Target, a carrier domain-containing protein from a Bacteroidota bacterium: MDKREIREFVVGLLKEKLLLFDISGDELNDKFDLVKSGLLDSMAFIDLIAETEEKYEIEIDFEKLADSPGFSTMGGLISFIINA

Starting design, a 90-residue minibinder: SRKEKIKEEVEKVKRRIKEVKQKVLNSGEYKTPEEKVEAMREKGFEAVDEQLEEFAKENPDDKDLVKKLEIHFLKVKVKFVKELKKLLEQ

Predicted complex (target, then binder):
């Protein structure tokens, strides 16, 4: 799996929310936190996880996710997808 | 045992979600499939959160067990979202 392809997929899922919040693609760097920023509530983050698991046919390890600081950042999420 | 407590709570929350789905389907309040699915999602997530809160109140001295249940409930939520997506594809 390619980091760039995964990023493009995630950004595509967020497209409507990014427009609503007036957030540019340049602002979605690896340190951008999808939940703490207010872009996604917990329900929307679960939706993102579910879409990701279906796309890449993976199961994300929630014990590791919950124990990782920055798990809801762009960089953290991409790392979990790659290492799943 | 701790594993049996978690298994029991997971089965309970799955039953609560099924009841939520039936209540939404039997309600005359929701007109489109999209409205029904959104109501199921919101009420289902609420039911999961309520049960976790109830379990936490019943087990105030074992925060580690509550955290483990929370993780299992996250898996339940993800599976539920996937099921709802399939309903819209029909």

The site is mostly helical, with nonpolar target residues (Met43, Ile46, Ala50, Phe62) among acidic ones (Asp47, Glu51, Glu53, Glu54, Asp67). The binder meets it with Arg41 and Phe45 on helix 2 and with one face of helix 3, from Lys67 to Lys85. All structures and binding changes here are computed, not measured in the lab.

## Mutant 1: positions 45 and 67

Changing the binder's phenylalanine 45 to tyrosine and lysine 67 to glutamate weakens predicted binding. In the starting design, Phe45 rests on the target's Met43 and Ile46, and Lys67 pairs with its Asp67. The mutant cannot be placed reliably, so the cause is an inference: a hydroxyl added beside nonpolar residues, an acid facing another acid, or both.

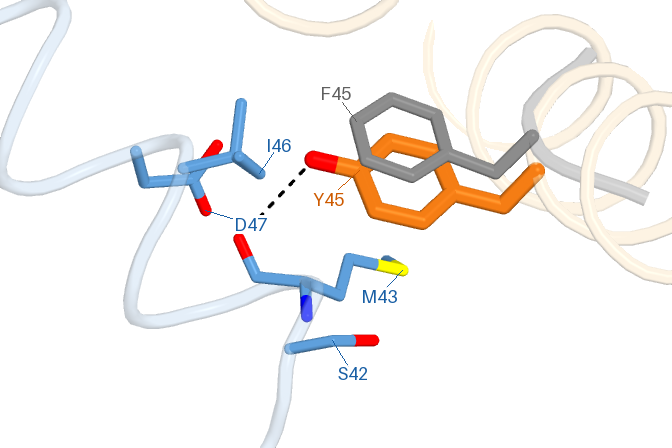
Phenylalanine 45 to tyrosine, with the old side chain gray, the new one orange, and target Ser42, Met43, Ile46 and Asp47 blue. Dashes in these pictures mark polar contacts in a single prediction; the text counts only contacts that most of the models share.

## Mutant 2: positions 82 and 85

With lysine 82 to alanine and lysine 85 to glutamine, predicted affinity falls sharply. The incumbent, still the starting design, has salt bridges from Lys82 to target Glu53 and from Lys85 to target Glu51 and Glu54. Neutral side chains cannot supply that charge pairing, which may be why no dependable complex emerges.

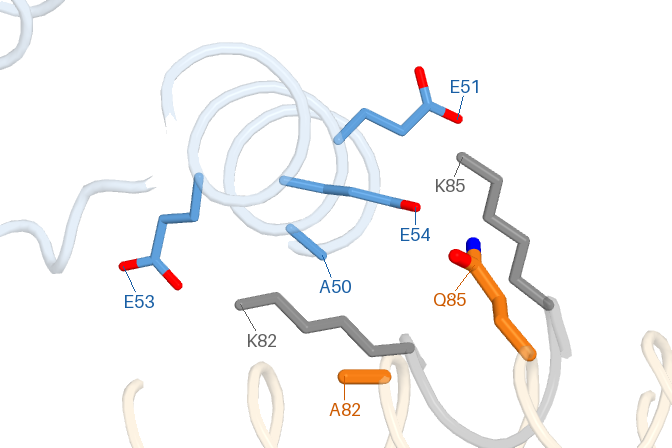
Lysine 82 to alanine and lysine 85 to glutamine, beside target Ala50, Glu51, Glu53 and Glu54.

## Mutant 3: position 43

Lysine 43 to leucine is predicted to be harmless, though it brings no gain. Neither side chain keeps a steady contact with the target from this spot on helix 2, so the lost charge probably matters little to the interface. The mutation is not kept.

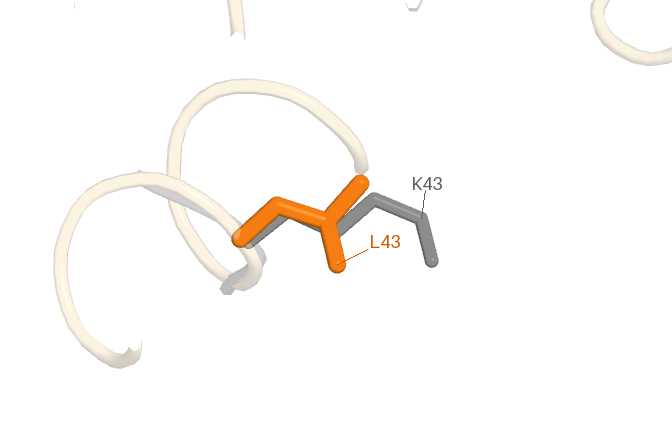
Lysine 43 to leucine, with no target residue near enough to draw.

## Mutant 4: positions 67, 78 and 82

The combination of lysine 67 to isoleucine, valine 78 to aspartate and lysine 82 to tyrosine is computed to be highly unfavorable. The incumbent's Val78 sits against target Ile46, Ala50 and Phe62, where burying a carboxylate should be costly. The lysines that pair with target Asp67 and Glu53 also go. The mutant's placement is uncertain, and any of the three mutations could contribute.

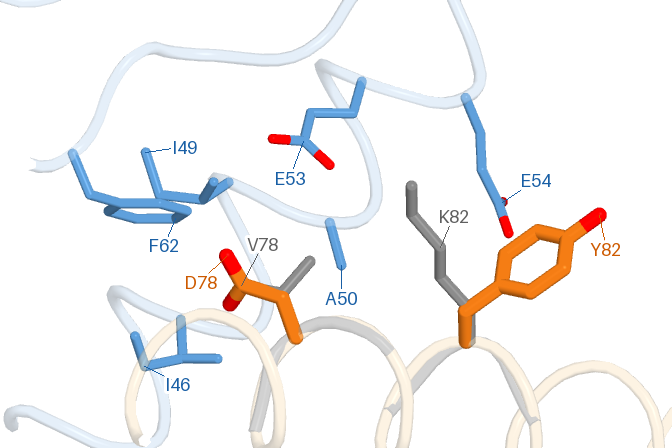
Valine 78 to aspartate and lysine 82 to tyrosine, overlaid on the earlier pose near target Ile46, Ala50, Glu53 and Phe62.

## Mutant 5: positions 42 and 74

Glutamate 42 to lysine with leucine 74 to alanine leaves predicted binding about the same. Binder Glu42 only grazes target Met43, and the lysine finds no lasting partner. Ala74 still touches target Phe62, as the leucine does, suggesting that a small nonpolar residue can serve here. The incumbent stays.

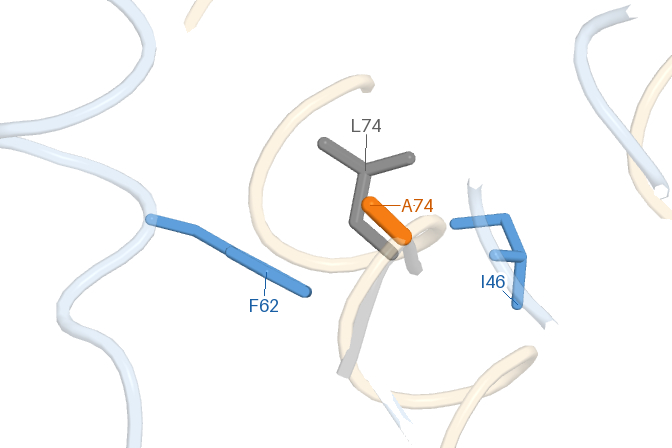
Leucine 74 to alanine, next to target Ile46 and Phe62.

## Mutant 6: positions 77 and 81

After lysine 77 to proline and valine 81 to leucine, the modelled interface deteriorates badly. Lys77 hardly reaches target Ile46, so there is little contact to lose, but proline lacks a backbone amide hydrogen and may disrupt helix 3. Leucine could also be too bulky where Val81 meets target Ala50. No trustworthy bound structure is available to separate these explanations.

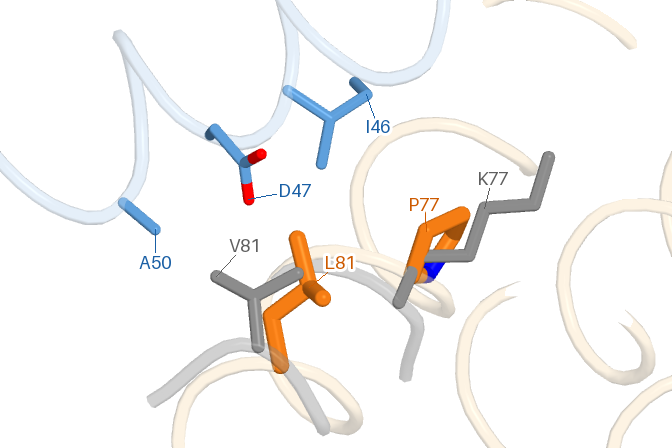
Valine 81 to leucine and lysine 77 to proline, with target Ile46, Asp47 and Ala50.

## Mutant 7: positions 81 and 82

Valine 81 to arginine plus lysine 82 to asparagine makes predicted binding much weaker. Both original residues lie against target Ala50, and Lys82 also bridges to target Glu53. The mutant has no clear docking position. Arginine might seem suited to an acidic surface, but it may not fit this close approach, while asparagine gives up both reach and charge.

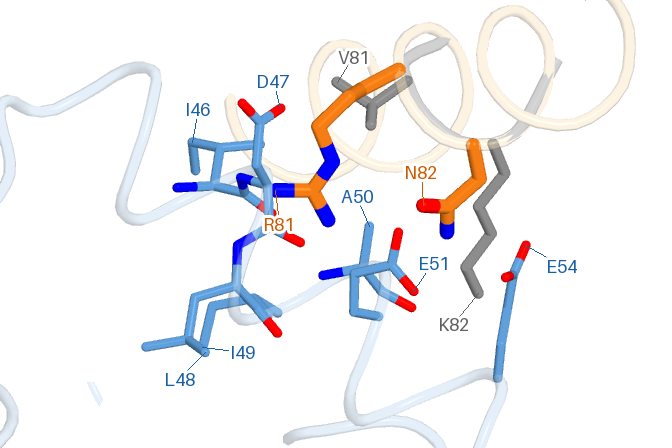
Valine 81 to arginine and lysine 82 to asparagine, superimposed on the earlier pose near target Asp47, Ala50, Glu51 and Glu54.

## Mutant 8: positions 77, 78 and 82

Together, lysine 77 to glutamate, valine 78 to threonine and lysine 82 to glutamine are predicted to be very harmful. Threonine keeps valine's shape but would bring a hydroxyl toward target Ile46, Ala50 and Phe62. Glutamine cannot keep the salt bridge to target Glu53, and Glu77 adds negative charge near an acidic site. Each is a plausible cost, though the new contacts cannot be established.

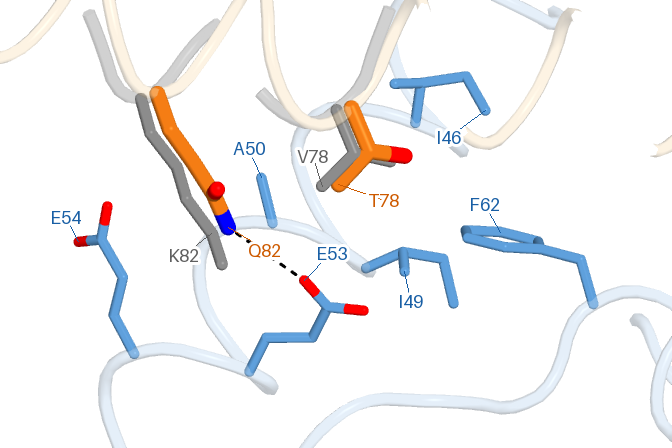
Valine 78 to threonine and lysine 82 to glutamine, among target Ile46, Ala50, Glu53 and Phe62.

## Mutant 9: positions 41 and 42

With arginine 41 to lysine and glutamate 42 to glutamine, predicted affinity rises. Lys41 keeps the arginine's contact with target Met43 and its salt bridge to target Asp47, while Gln42 brushes Met43 as lightly as the glutamate does. The contacts do not explain the gain, although removing a negative charge may suit this acidic target. Both mutations carry forward in the new incumbent.

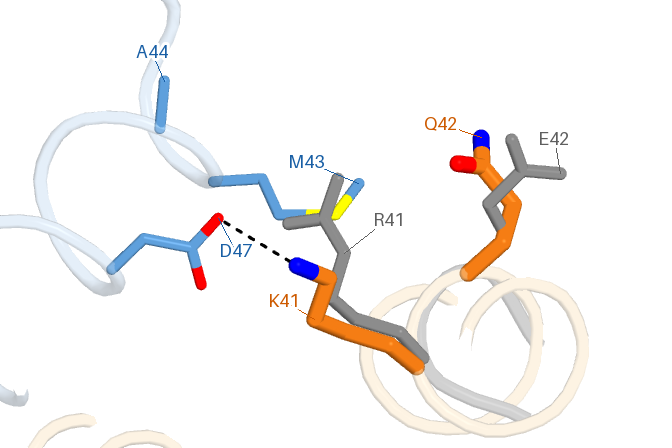
Arginine 41 to lysine and glutamate 42 to glutamine, beside target Met43, Ala44 and Asp47.

## Mutant 10: positions 42, 45 and 75

Combining glutamine 42 to lysine, phenylalanine 45 to tryptophan and lysine 75 to glycine is computed to be unfavorable. Trp45 reaches target Ser42 as well as Met43 and Ile46, but Gly75 gives up most of the contact with target Phe62, and binder Lys42 has no stable partner. Lys82 also stops packing against target Glu53. The lost packing, or glycine's tendency to loosen a helix, may outweigh anything the larger ring adds.

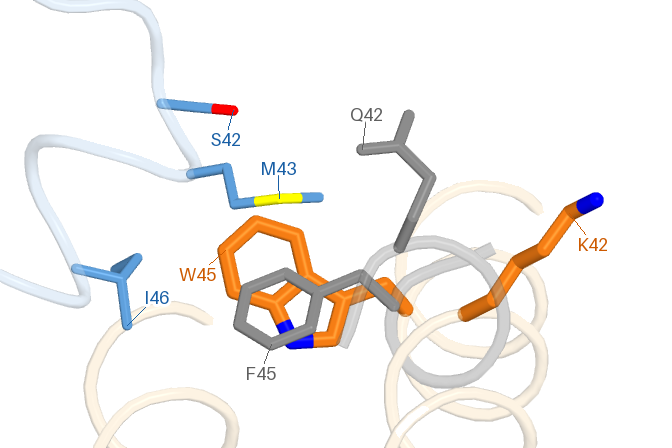
Phenylalanine 45 to tryptophan and glutamine 42 to lysine, with target Ser42, Met43 and Ile46.

## Mutant 11: positions 74 and 75

Leucine 74 to glutamate and lysine 75 to arginine bring a steep fall in predicted affinity. In the incumbent both positions press on target Phe62, and the mutant yields no convincing complex. Arginine preserves a long, positive side chain, so an acid against the aromatic ring is the likelier problem, though the pair does not isolate it.

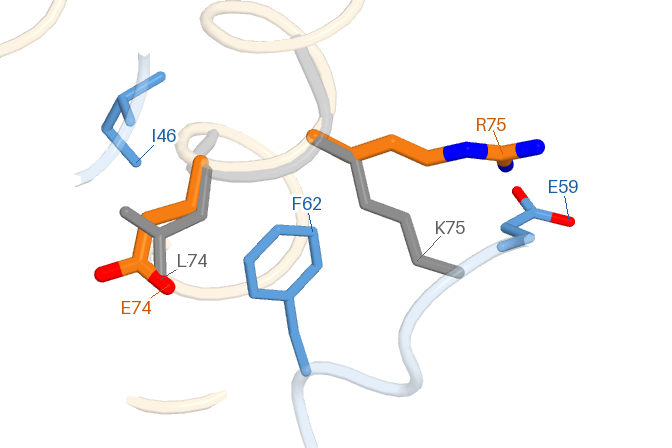
Lysine 75 to arginine and leucine 74 to glutamate, laid over the earlier pose with target Ile46, Glu59 and Phe62.

## Mutant 12: positions 45, 75 and 81

This mutant carries phenylalanine 45 to leucine, lysine 75 to arginine and valine 81 to serine, and the modelled interface improves. Arg75 stays on target Phe62 while adding a salt bridge to Glu53 and a hydrogen bond to the backbone of Ile60, interactions that suit its broad guanidinium group. Ser81 trades packing on target Ala50 for a hydrogen bond to target Asp47, against which binder Lys41 now also packs. Leu45 retains target Met43 but loses Ile46.

The new polar contacts probably account for the gain, though no single mutation can claim it. The result also casts further suspicion on Glu74 in mutant 11. All three mutations join the incumbent.

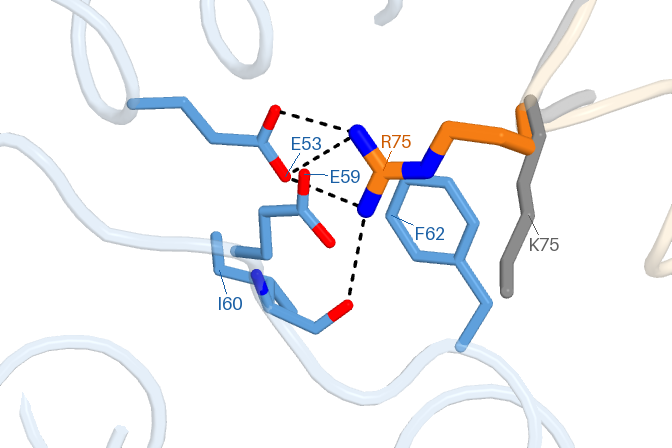
Lysine 75 to arginine, with target Glu53, Glu59, Ile60 and Phe62.

## Mutant 13: positions 74 and 85

Pairing leucine 74 to isoleucine with lysine 85 to tyrosine is predicted to be severely harmful. In the incumbent, Leu74 contacts target Phe62 and Lys85 pairs with target Glu54, while the mutant's binding mode is unresolved. Since alanine at 74 is tolerated in mutant 5, the lost charge is a natural suspect, but isoleucine's branching near the backbone could also fit poorly.

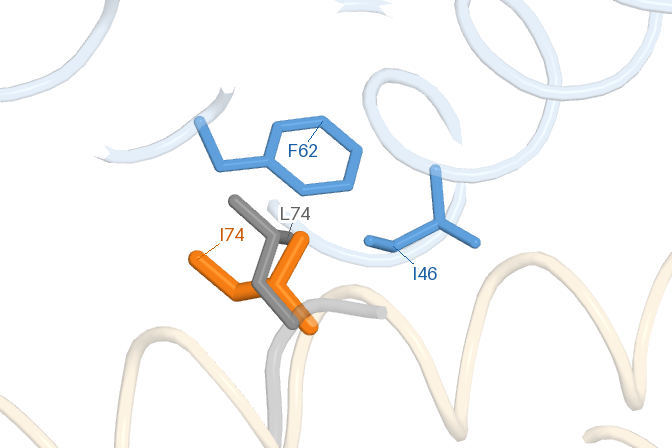
Leucine 74 to isoleucine, beside target Ile46 and Phe62.

## Mutant 14: positions 41, 74 and 82

With lysine 41 to tyrosine, leucine 74 to valine and lysine 82 to isoleucine, predicted binding is far weaker. The mutations remove the salt-bridge partners of target Asp47 and Glu53 at positions 41 and 82, and shorten a side chain on target Phe62. Losing charge pairs on both helices may be why the mutant cannot be docked with confidence.

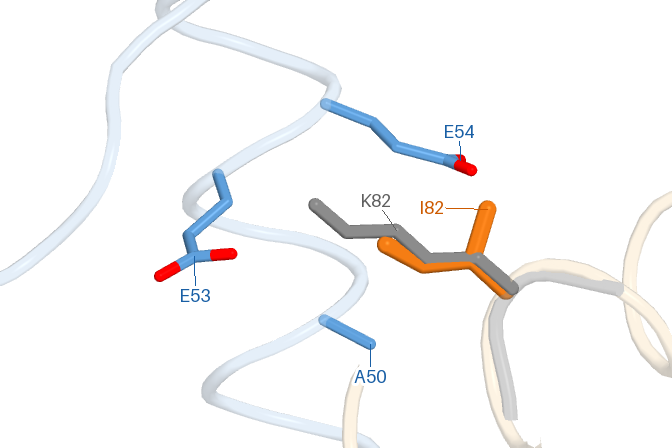
Lysine 82 to isoleucine, overlaid on the earlier pose by target Ala50, Glu53 and Glu54.

## Mutant 15: position 77

Lysine 77 to leucine, on its own, is predicted to be helpful. By now Lys77 lies against target Ile46, and leucine keeps that contact with a wholly nonpolar side chain, probably a better match. Nearby packing shifts too, with binder Leu74 gaining contact with Ile46 as Val78 loses it. This mutant becomes the incumbent.

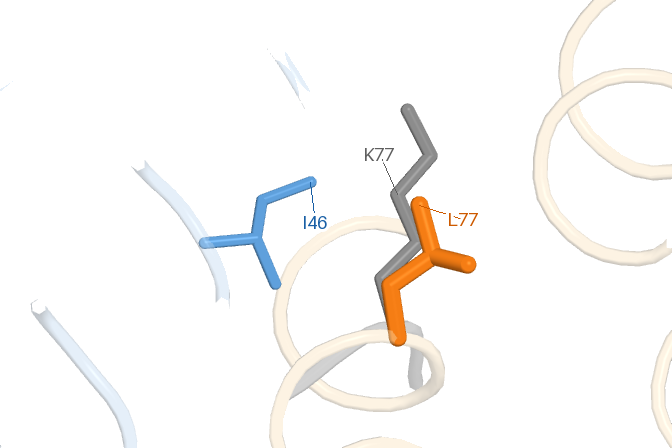
Lysine 77 to leucine, next to target Ile46.

## Mutant 16: positions 45 and 75

On changing leucine 45 to isoleucine and arginine 75 to glutamine, the modelled interface deteriorates greatly. Gln75 still meets target Phe62 but lacks arginine's salt bridge to Glu53, packing on Glu59 and hydrogen bond to the Ile60 backbone. Binder Lys85 also loses its packing against target Glu51. New packing, of Ile45 on target Ile46 and Lys82 on target Glu53, does not compensate. The arginine's lost interactions are the likeliest cause, and the incumbent stands.

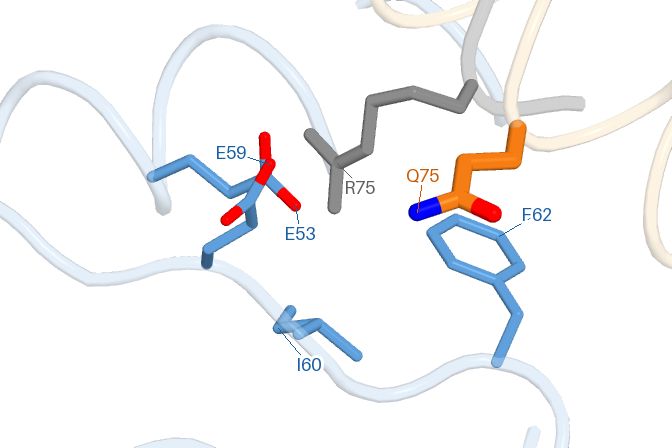
Arginine 75 to glutamine, among target Glu53, Glu59, Ile60 and Phe62.

## The final design and what the target wants

The best design overall is mutant 15: SRKEKIKEEVEKVKRRIKEVKQKVLNSGEYKTPEEKVEAMKQKGLEAVDEQLEEFAKENPDDKDLVKKLEIHFLRVLVKFSKELKKLLEQ

It differs from the start by Lys41, Gln42, Leu45, Arg75, Leu77 and Ser81. Its predicted binding is far stronger, and its interface is modelled with confidence.

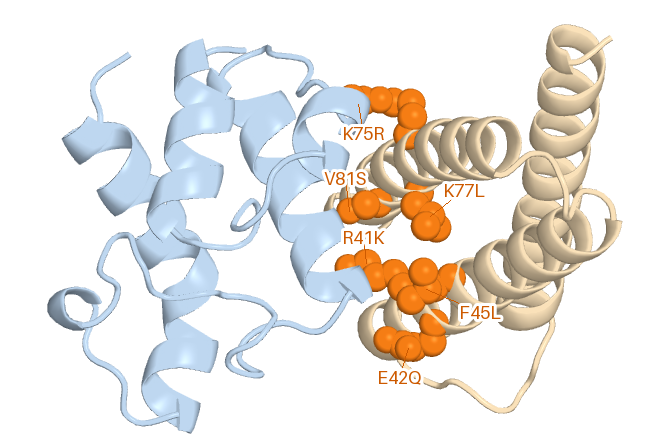
The final complex, with the target pale blue, the binder pale orange and side chains that differ from the start as orange spheres.

The predictions favor a nonpolar center on the binder: Leu45 on target Met43, Leu74 and Leu77 on target Ile46, and Ile71, Leu74 and Val78 around target Phe62. Val78 also covers target Ile49 and Ala50. Position 81 appears to suit a small residue, with serine able to hydrogen bond to target Asp47.

Around that center, they favor long, positive side chains. Binder Lys41 pairs with target Asp47, Lys67 with Asp67, Lys82 with Glu53, and Lys85 with Glu51 and Glu54. Arginine is favored at 75, where it reaches the target's Glu53, Phe62 and Ile60 backbone at once.

The predictions argue against removing those positive charges, placing acids at 74 or 78, crowding position 81, or putting proline or glycine into helix 3. Each of these cautions comes from mutants with several changes, so the cost of any one mutation remains an inference.